# Substitutions in a nanobody designed against MgsR

The starting design is a 125-residue nanobody (VHH) modelled against a mostly helical patch of the regulatory protein MgsR from Eubacteriales. Every structure and outcome here is computed, and none is measured.

Target sequence: MIFWCYEKCSTCKKAQKKLDECHIAYEWRSIVSNPPSKEELLTFLKLQKEPRKLFNTSGKKYREYGLKDKLSQMSLEEMADLLAGDGMLIKRPLLWDGQQLLVGYQETAYASLGDQ

Starting design: QVQLVESGGGSVQAGGSLRLSCVASGDISSIEAMGWFRQAPGKEREGVAALERSSGSTYYADSVKGRFTVSLDNAKNTVYLQMNSLKPEDTALYYCAAGFLIDVGRRIILLADYWGQGTQVTVSA

Numbering runs sequentially along each chain and follows no antibody scheme. Residues belong to the binder unless marked as the target's.

The third binding loop, CDR3, makes most of the interface. F100, I102 and L111 gather around target Y65, and L111 also meets target K70 and M74. V104 rests on target D81 and L82. Salt bridges join D113 to target K70 and R107 to target D81, although R107 also lies near the positive target K38. In the framework, E44 touches target S75 and hydrogen-bonds to the backbone of target L76, while W115 lies against target Q73 and hydrogen-bonds to it. This design is the first template, the running best on which each round builds.

Round 1. S55D in CDR2 and R106Y in CDR3 replace residues with no consistent target contact. The variant's predicted affinity, set against the template, comes out far behind. No reliable binding pose emerges. Both substitutions make the binder's charge more negative, but the contacts do not explain the loss.

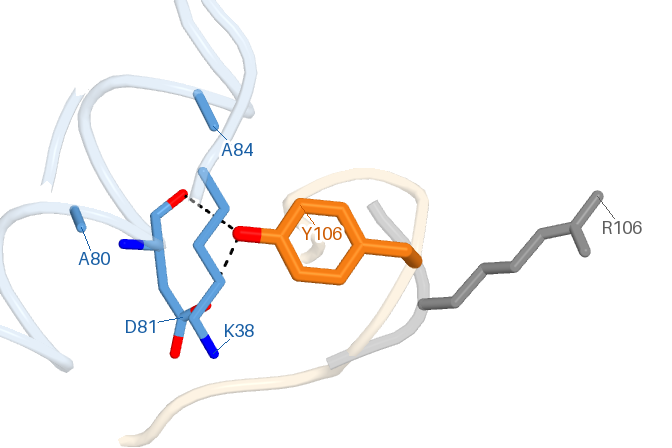
R106Y beside target K38, A80, D81 and A84, with the old side chain in gray, the new one in orange and target residues in blue. The close-ups each come from a single predicted structure, whose polar contacts are dashed; the text counts only contacts that most of the models share.

Round 2. V104L enlarges the residue on target D81 and L82, and L111Y puts a phenol where leucine meets target Y65, K70 and M74. On evaluation, this binder is predicted to bind much more weakly than the template. Its placement is uncertain. Added bulk may fit poorly at either site.

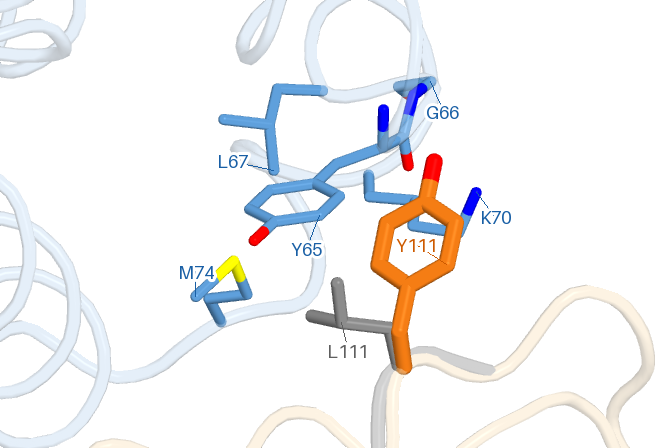
L111Y overlaid on the template pose, near target Y65, L67, K70 and M74.

Round 3. F100Y adds a hydroxyl to the ring on target Y65, while L111T shortens the side chain against target Y65, K70 and M74. Modelled binding strength seems far lower than for the template. The variant has no dependable pose. Both changes add polarity, which may weaken the hydrophobic cluster around target Y65.

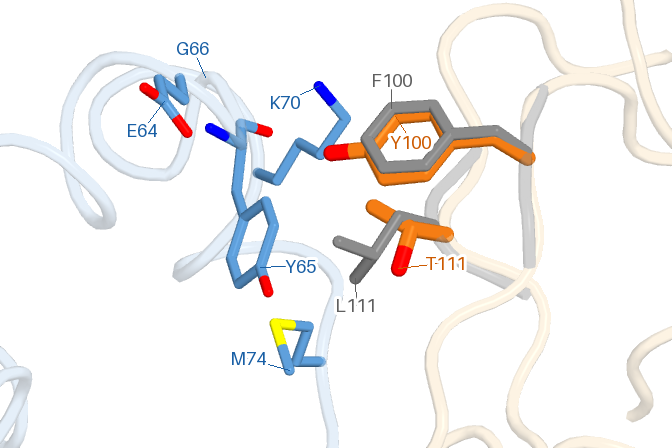
F100Y and L111T overlaid on the template pose, near target E64, Y65, K70 and M74.

Round 4. V104Y replaces the valine on target D81 and L82, and R107Q removes the charge that pairs with target D81 near target K38. If both are applied, binding is expected to go down. Y104 touches target L82, G85 and D86 and hydrogen-bonds to the backbone of target L82, while Q107 bonds to the backbone of target D81. Framework R45 gains hydrogen bonds to target Q73 and S75 and a salt bridge to target E78, but W115 no longer rests on target Q73. The new contacts may not repay the lost salt bridge at position 107, though the tyrosine could carry its own cost.

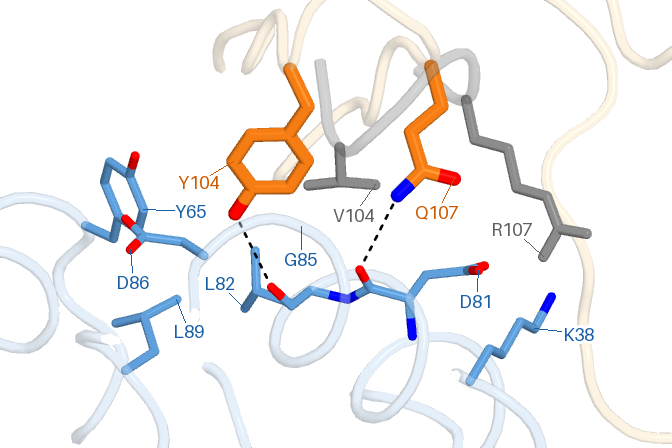
V104Y and R107Q with target K38, D81, L82, G85 and D86.

Round 5. V104Y, again at the contact with target D81 and L82, is paired with D113N, which neutralizes the partner of target K70. Against the template, computed affinity comes out far behind. The complex cannot be modelled reliably. Since Y104 allows a pose in round 4, suspicion falls on the loss of aspartate, though D113N is not tested alone.

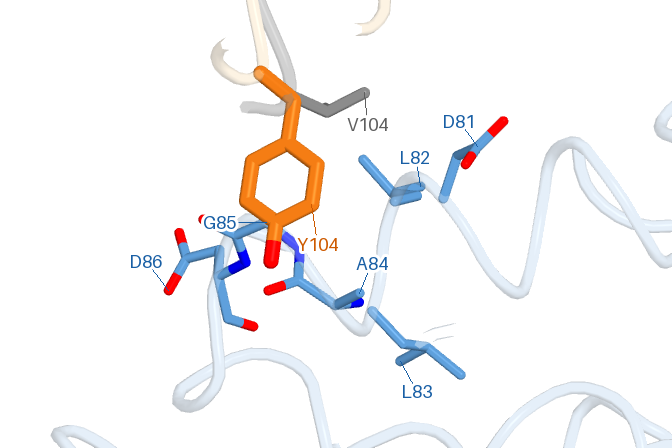
V104Y overlaid on the template pose, near target D81, L82, G85 and D86.

Round 6. F100R puts a charge in place of the ring on target Y65, and L111A trims the leucine touching target Y65, K70 and M74. This binder is predicted to bind far more weakly than the template. No convincing pose is found, plausibly because much of the nonpolar surface facing target Y65 is gone.

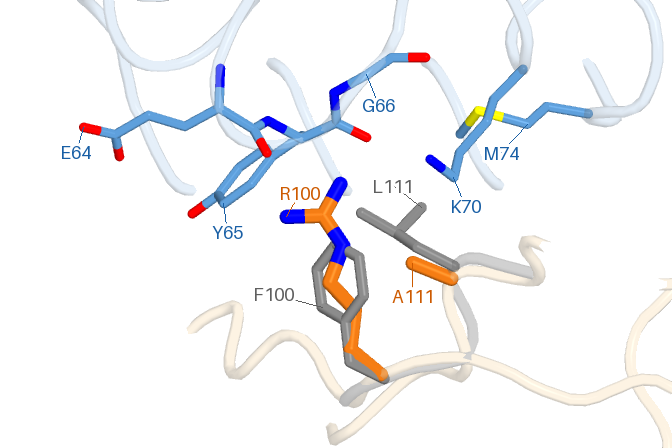
L111A and F100R overlaid on the template pose, near target E64, Y65, K70 and M74.

Round 7. V104F brings a ring to the site on target D81 and L82, and A112G removes a methyl that only grazes target K70. Predicted binding strength seems much lower than for the template. The binder's position is unresolved. The ring may crowd the target helix, or glycine may loosen CDR3.

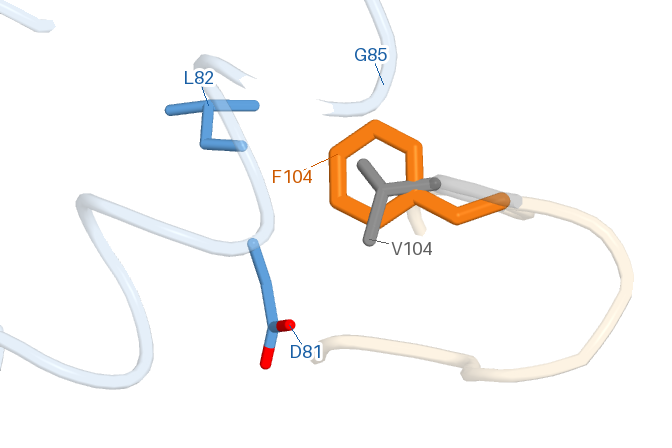
V104F overlaid on the template pose, near target D81, L82 and G85.

Round 8. F100N swaps the ring on target Y65 for a small amide, and D113I makes the partner of target K70 nonpolar. If these are applied, binding is expected to drop sharply. There is no trustworthy pose to inspect. The likely cause is giving up an aromatic contact and a charge pair together.

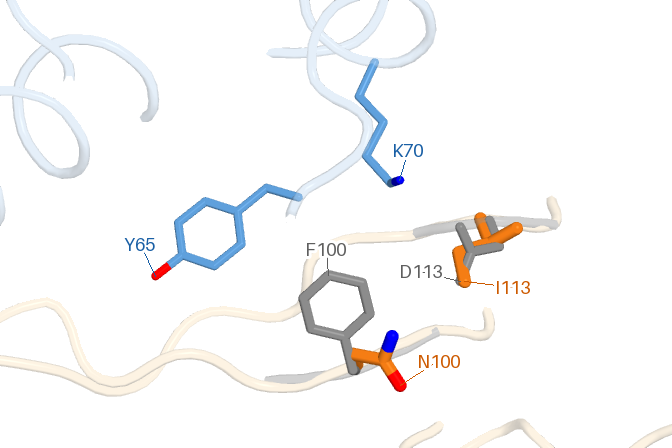
F100N and D113I overlaid on the template pose, with target Y65 and K70.

Round 9. I109R replaces a residue that brushes target E78, D81 and L82, and D113E lengthens the acid paired with target K70. The variant's modelled affinity comes out far behind the template's. It finds no well-defined pose, although both charges look suited to their neighbours. Side-chain length and shape may matter here as well as charge.

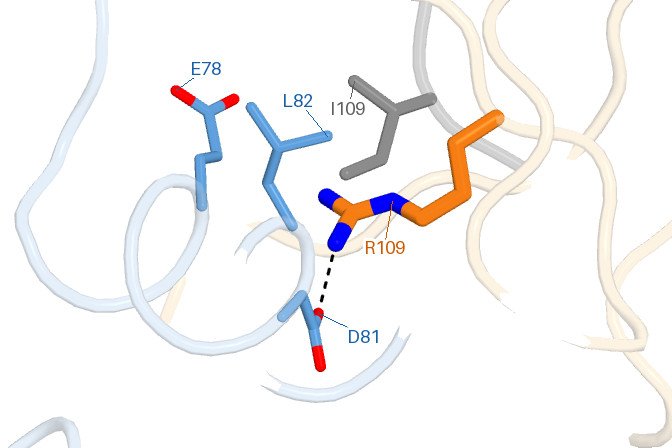
I109R with target E78, D81 and L82.

Round 10. I102N makes a residue on target Y65 polar, and L111F enlarges the one against target Y65, K70 and M74. On evaluation, the binder is predicted to bind much more weakly than the template, which is still the starting design. No reliable complex results. The amide may suit the hydrophobic cluster poorly, and the ring may not fit the space that leucine fills.

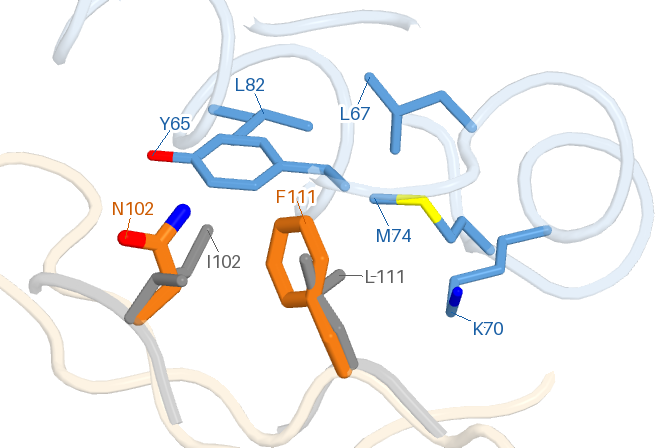
L111F and I102N overlaid on the template pose, near target Y65, K70, M74 and L82.

Round 11. R106Y and I108V alter two CDR3 residues that have no lasting contact with the target. Predicted binding strength seems higher than for the template, and this variant becomes the new template. Y106 lies against target K38 and D81 and hydrogen-bonds to the latter, while V108 stays out of the interface. I102 gains contact with target L82, I109 settles on target D81, and V104 trades target L82 for target G85. A neutral ring probably suits the space beside a lysine better than arginine does. However, R106Y also belongs to the losing pair of round 1, so any benefit appears to depend on context.

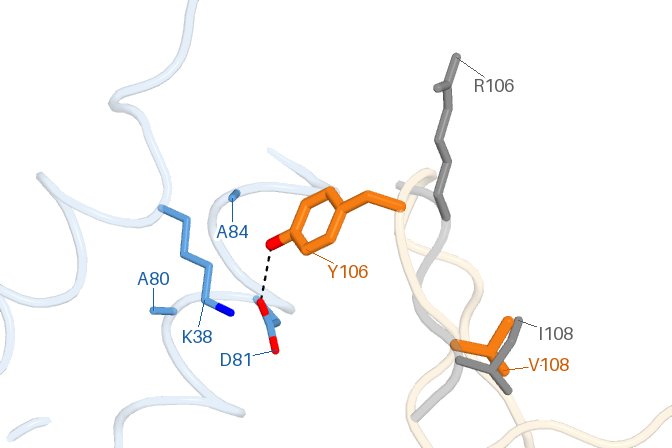
R106Y and I108V with target K38, A80, D81 and A84.

Round 12. I102F enlarges the residue now on target Y65 and L82, and I109V shortens the one on target D81 and L82. If the pair is applied, binding is predicted to fall steeply. The pose becomes uncertain. Both isoleucines meet target L82, so extra bulk at one or less reach at the other may spoil a shared fit.

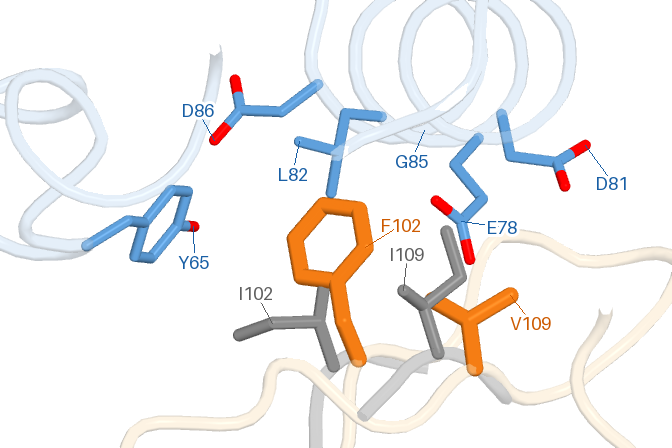
I102F and I109V with target Y65, E78, D81 and L82.

Round 13. D103R and G105K add positive charge at two CDR3 positions without stable target contacts. Computed affinity comes out behind the template's. R103 remains unengaged, while K105 touches target G85 and hydrogen-bonds to the backbones of target S33 and G85. In the framework, F37 meets target E78, and E44 rests on target L76 and E77. Meanwhile I102 loses its packing with target L82, V104 with target D81, and Y106 with target K38. Replacing glycine may reshape the loop, exchanging useful contacts for poorer ones.

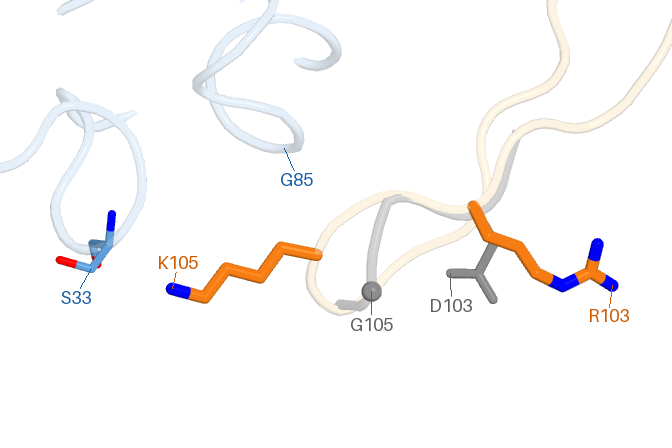
G105K and D103R with target S33 and G85, the template overlaid on the variant's pose.

Round 14. I102Y and I109H put polar rings in place of the isoleucines that share target L82 and touch target Y65 and D81, respectively. This binder is expected to bind far more weakly than the template. It cannot be placed with confidence. As in round 12, a ring at position 102 accompanies a change at 109, and either could disturb the packing.

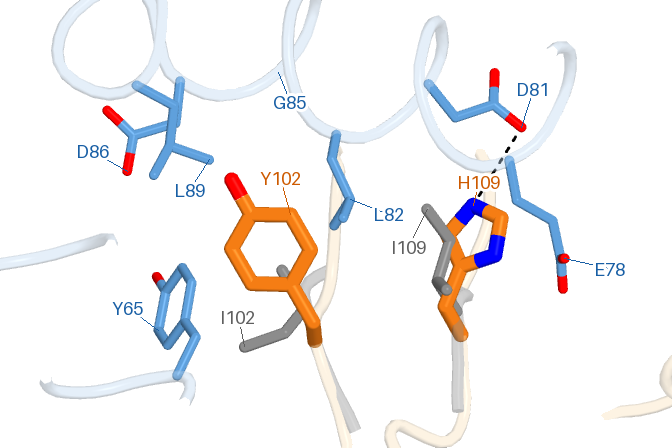
I102Y and I109H with target Y65, E78, D81 and L82.

Round 15. E32K reverses a CDR1 charge with no regular target contact, and R107K changes the base that pairs with target D81 near target K38. Modelled binding strength seems higher than for the template, and both substitutions are carried forward. K107 keeps the packing and salt bridge with target D81 and is still near target K38, while K32 gains no partner. The contacts are essentially unchanged and do not account for the gain.

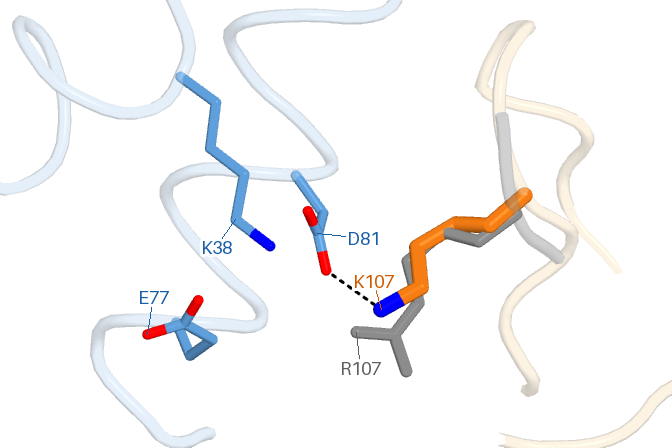
R107K with target K38, E77 and D81.

Round 16. F100Y adds a hydroxyl to the ring on target Y65, and V104A shrinks the residue on target D81 and G85. If both are applied, binding is expected to go down a long way. Y100 keeps target Y65 and hydrogen-bonds to the backbone of target E64, while A104 touches target A84 in place of valine's partners. I102 picks up target G85, Y106 target A84 and L111 target L67, but E44 slips off target S75. Lost valine packing or a shift to accommodate the hydroxyl may outweigh these additions.

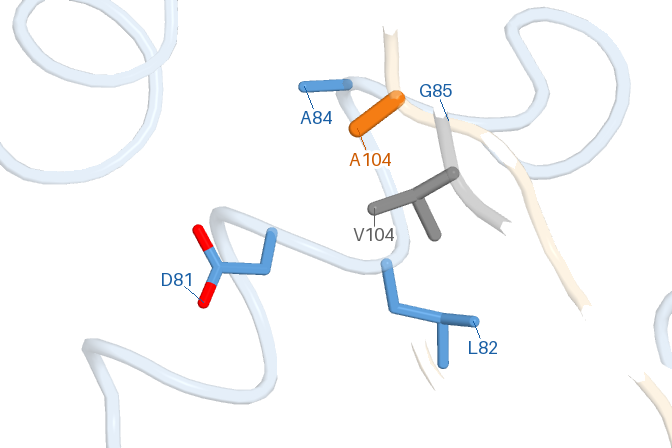
V104A with target D81, L82, A84 and G85.

Round 17. S55D adds an acid at a CDR2 position outside the interface, and I102V shortens a side chain on target Y65. The variant's predicted affinity comes out ahead of the template's, and both substitutions are kept. V102 still rests on target Y65, and D55 has no consistent partner. Valine may preserve the hydrophobic contact with less crowding, but neither change is isolated. S55D and R106Y now coexist despite round 1, a difference the contacts leave unexplained.

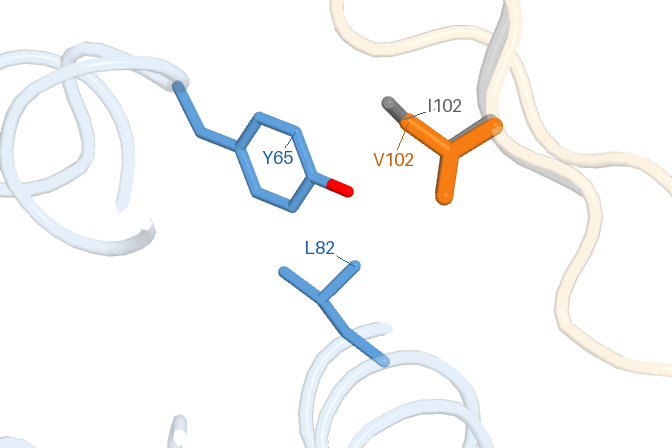
I102V with target Y65 and L82.

The best design overall comes from round 17 and carries E32K, S55D, I102V, R106Y, R107K and I108V. It is predicted to bind far more strongly than the starting design, and its interface is modelled with confidence.

Final design: QVQLVESGGGSVQAGGSLRLSCVASGDISSIKAMGWFRQAPGKEREGVAALERSDGSTYYADSVKGRFTVSLDNAKNTVYLQMNSLKPEDTALYYCAAGFLVDVGYKVILLADYWGQGTQVTVSA

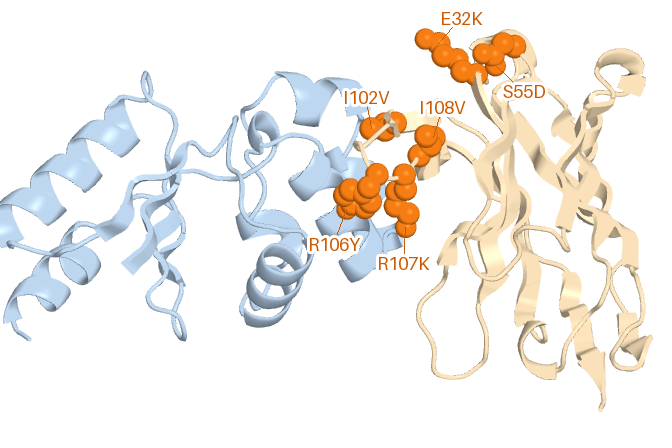
The whole final complex, with the target in pale blue, the binder in pale orange and the side chains that differ from the start as orange spheres.

For this target, the predictions favor a closely fitted hydrophobic CDR3 surface across target Y65, M74 and L82. They prefer phenylalanine at 100 and a compact branched residue at 102, both on target Y65. They also favor valine at 104 against target D81, L82 and G85, isoleucine at 109 on target L82, and leucine at 111 among target Y65, K70, M74 and L82.

Around that core, the favored polar contacts are D113 with target K70, a positive residue at 107 paired with target D81, and Y106 lying on target K38 while hydrogen-bonding to target D81. Framework E44 and R45 add hydrogen bonds to the backbones of target L76 and Q73, respectively.

Because every round changes two residues, preferences at single positions remain inferences. With that limit, the predictions argue against polar replacements at 100, rings or an amide at 102, larger or smaller side chains at 104, 109 and 111, neutralizing 107, and replacing D113, even with glutamate. They also disfavor adding positive charges at 103 and 105 together, and more broadly gaining new hydrogen bonds at the expense of the existing packing and charge pairs.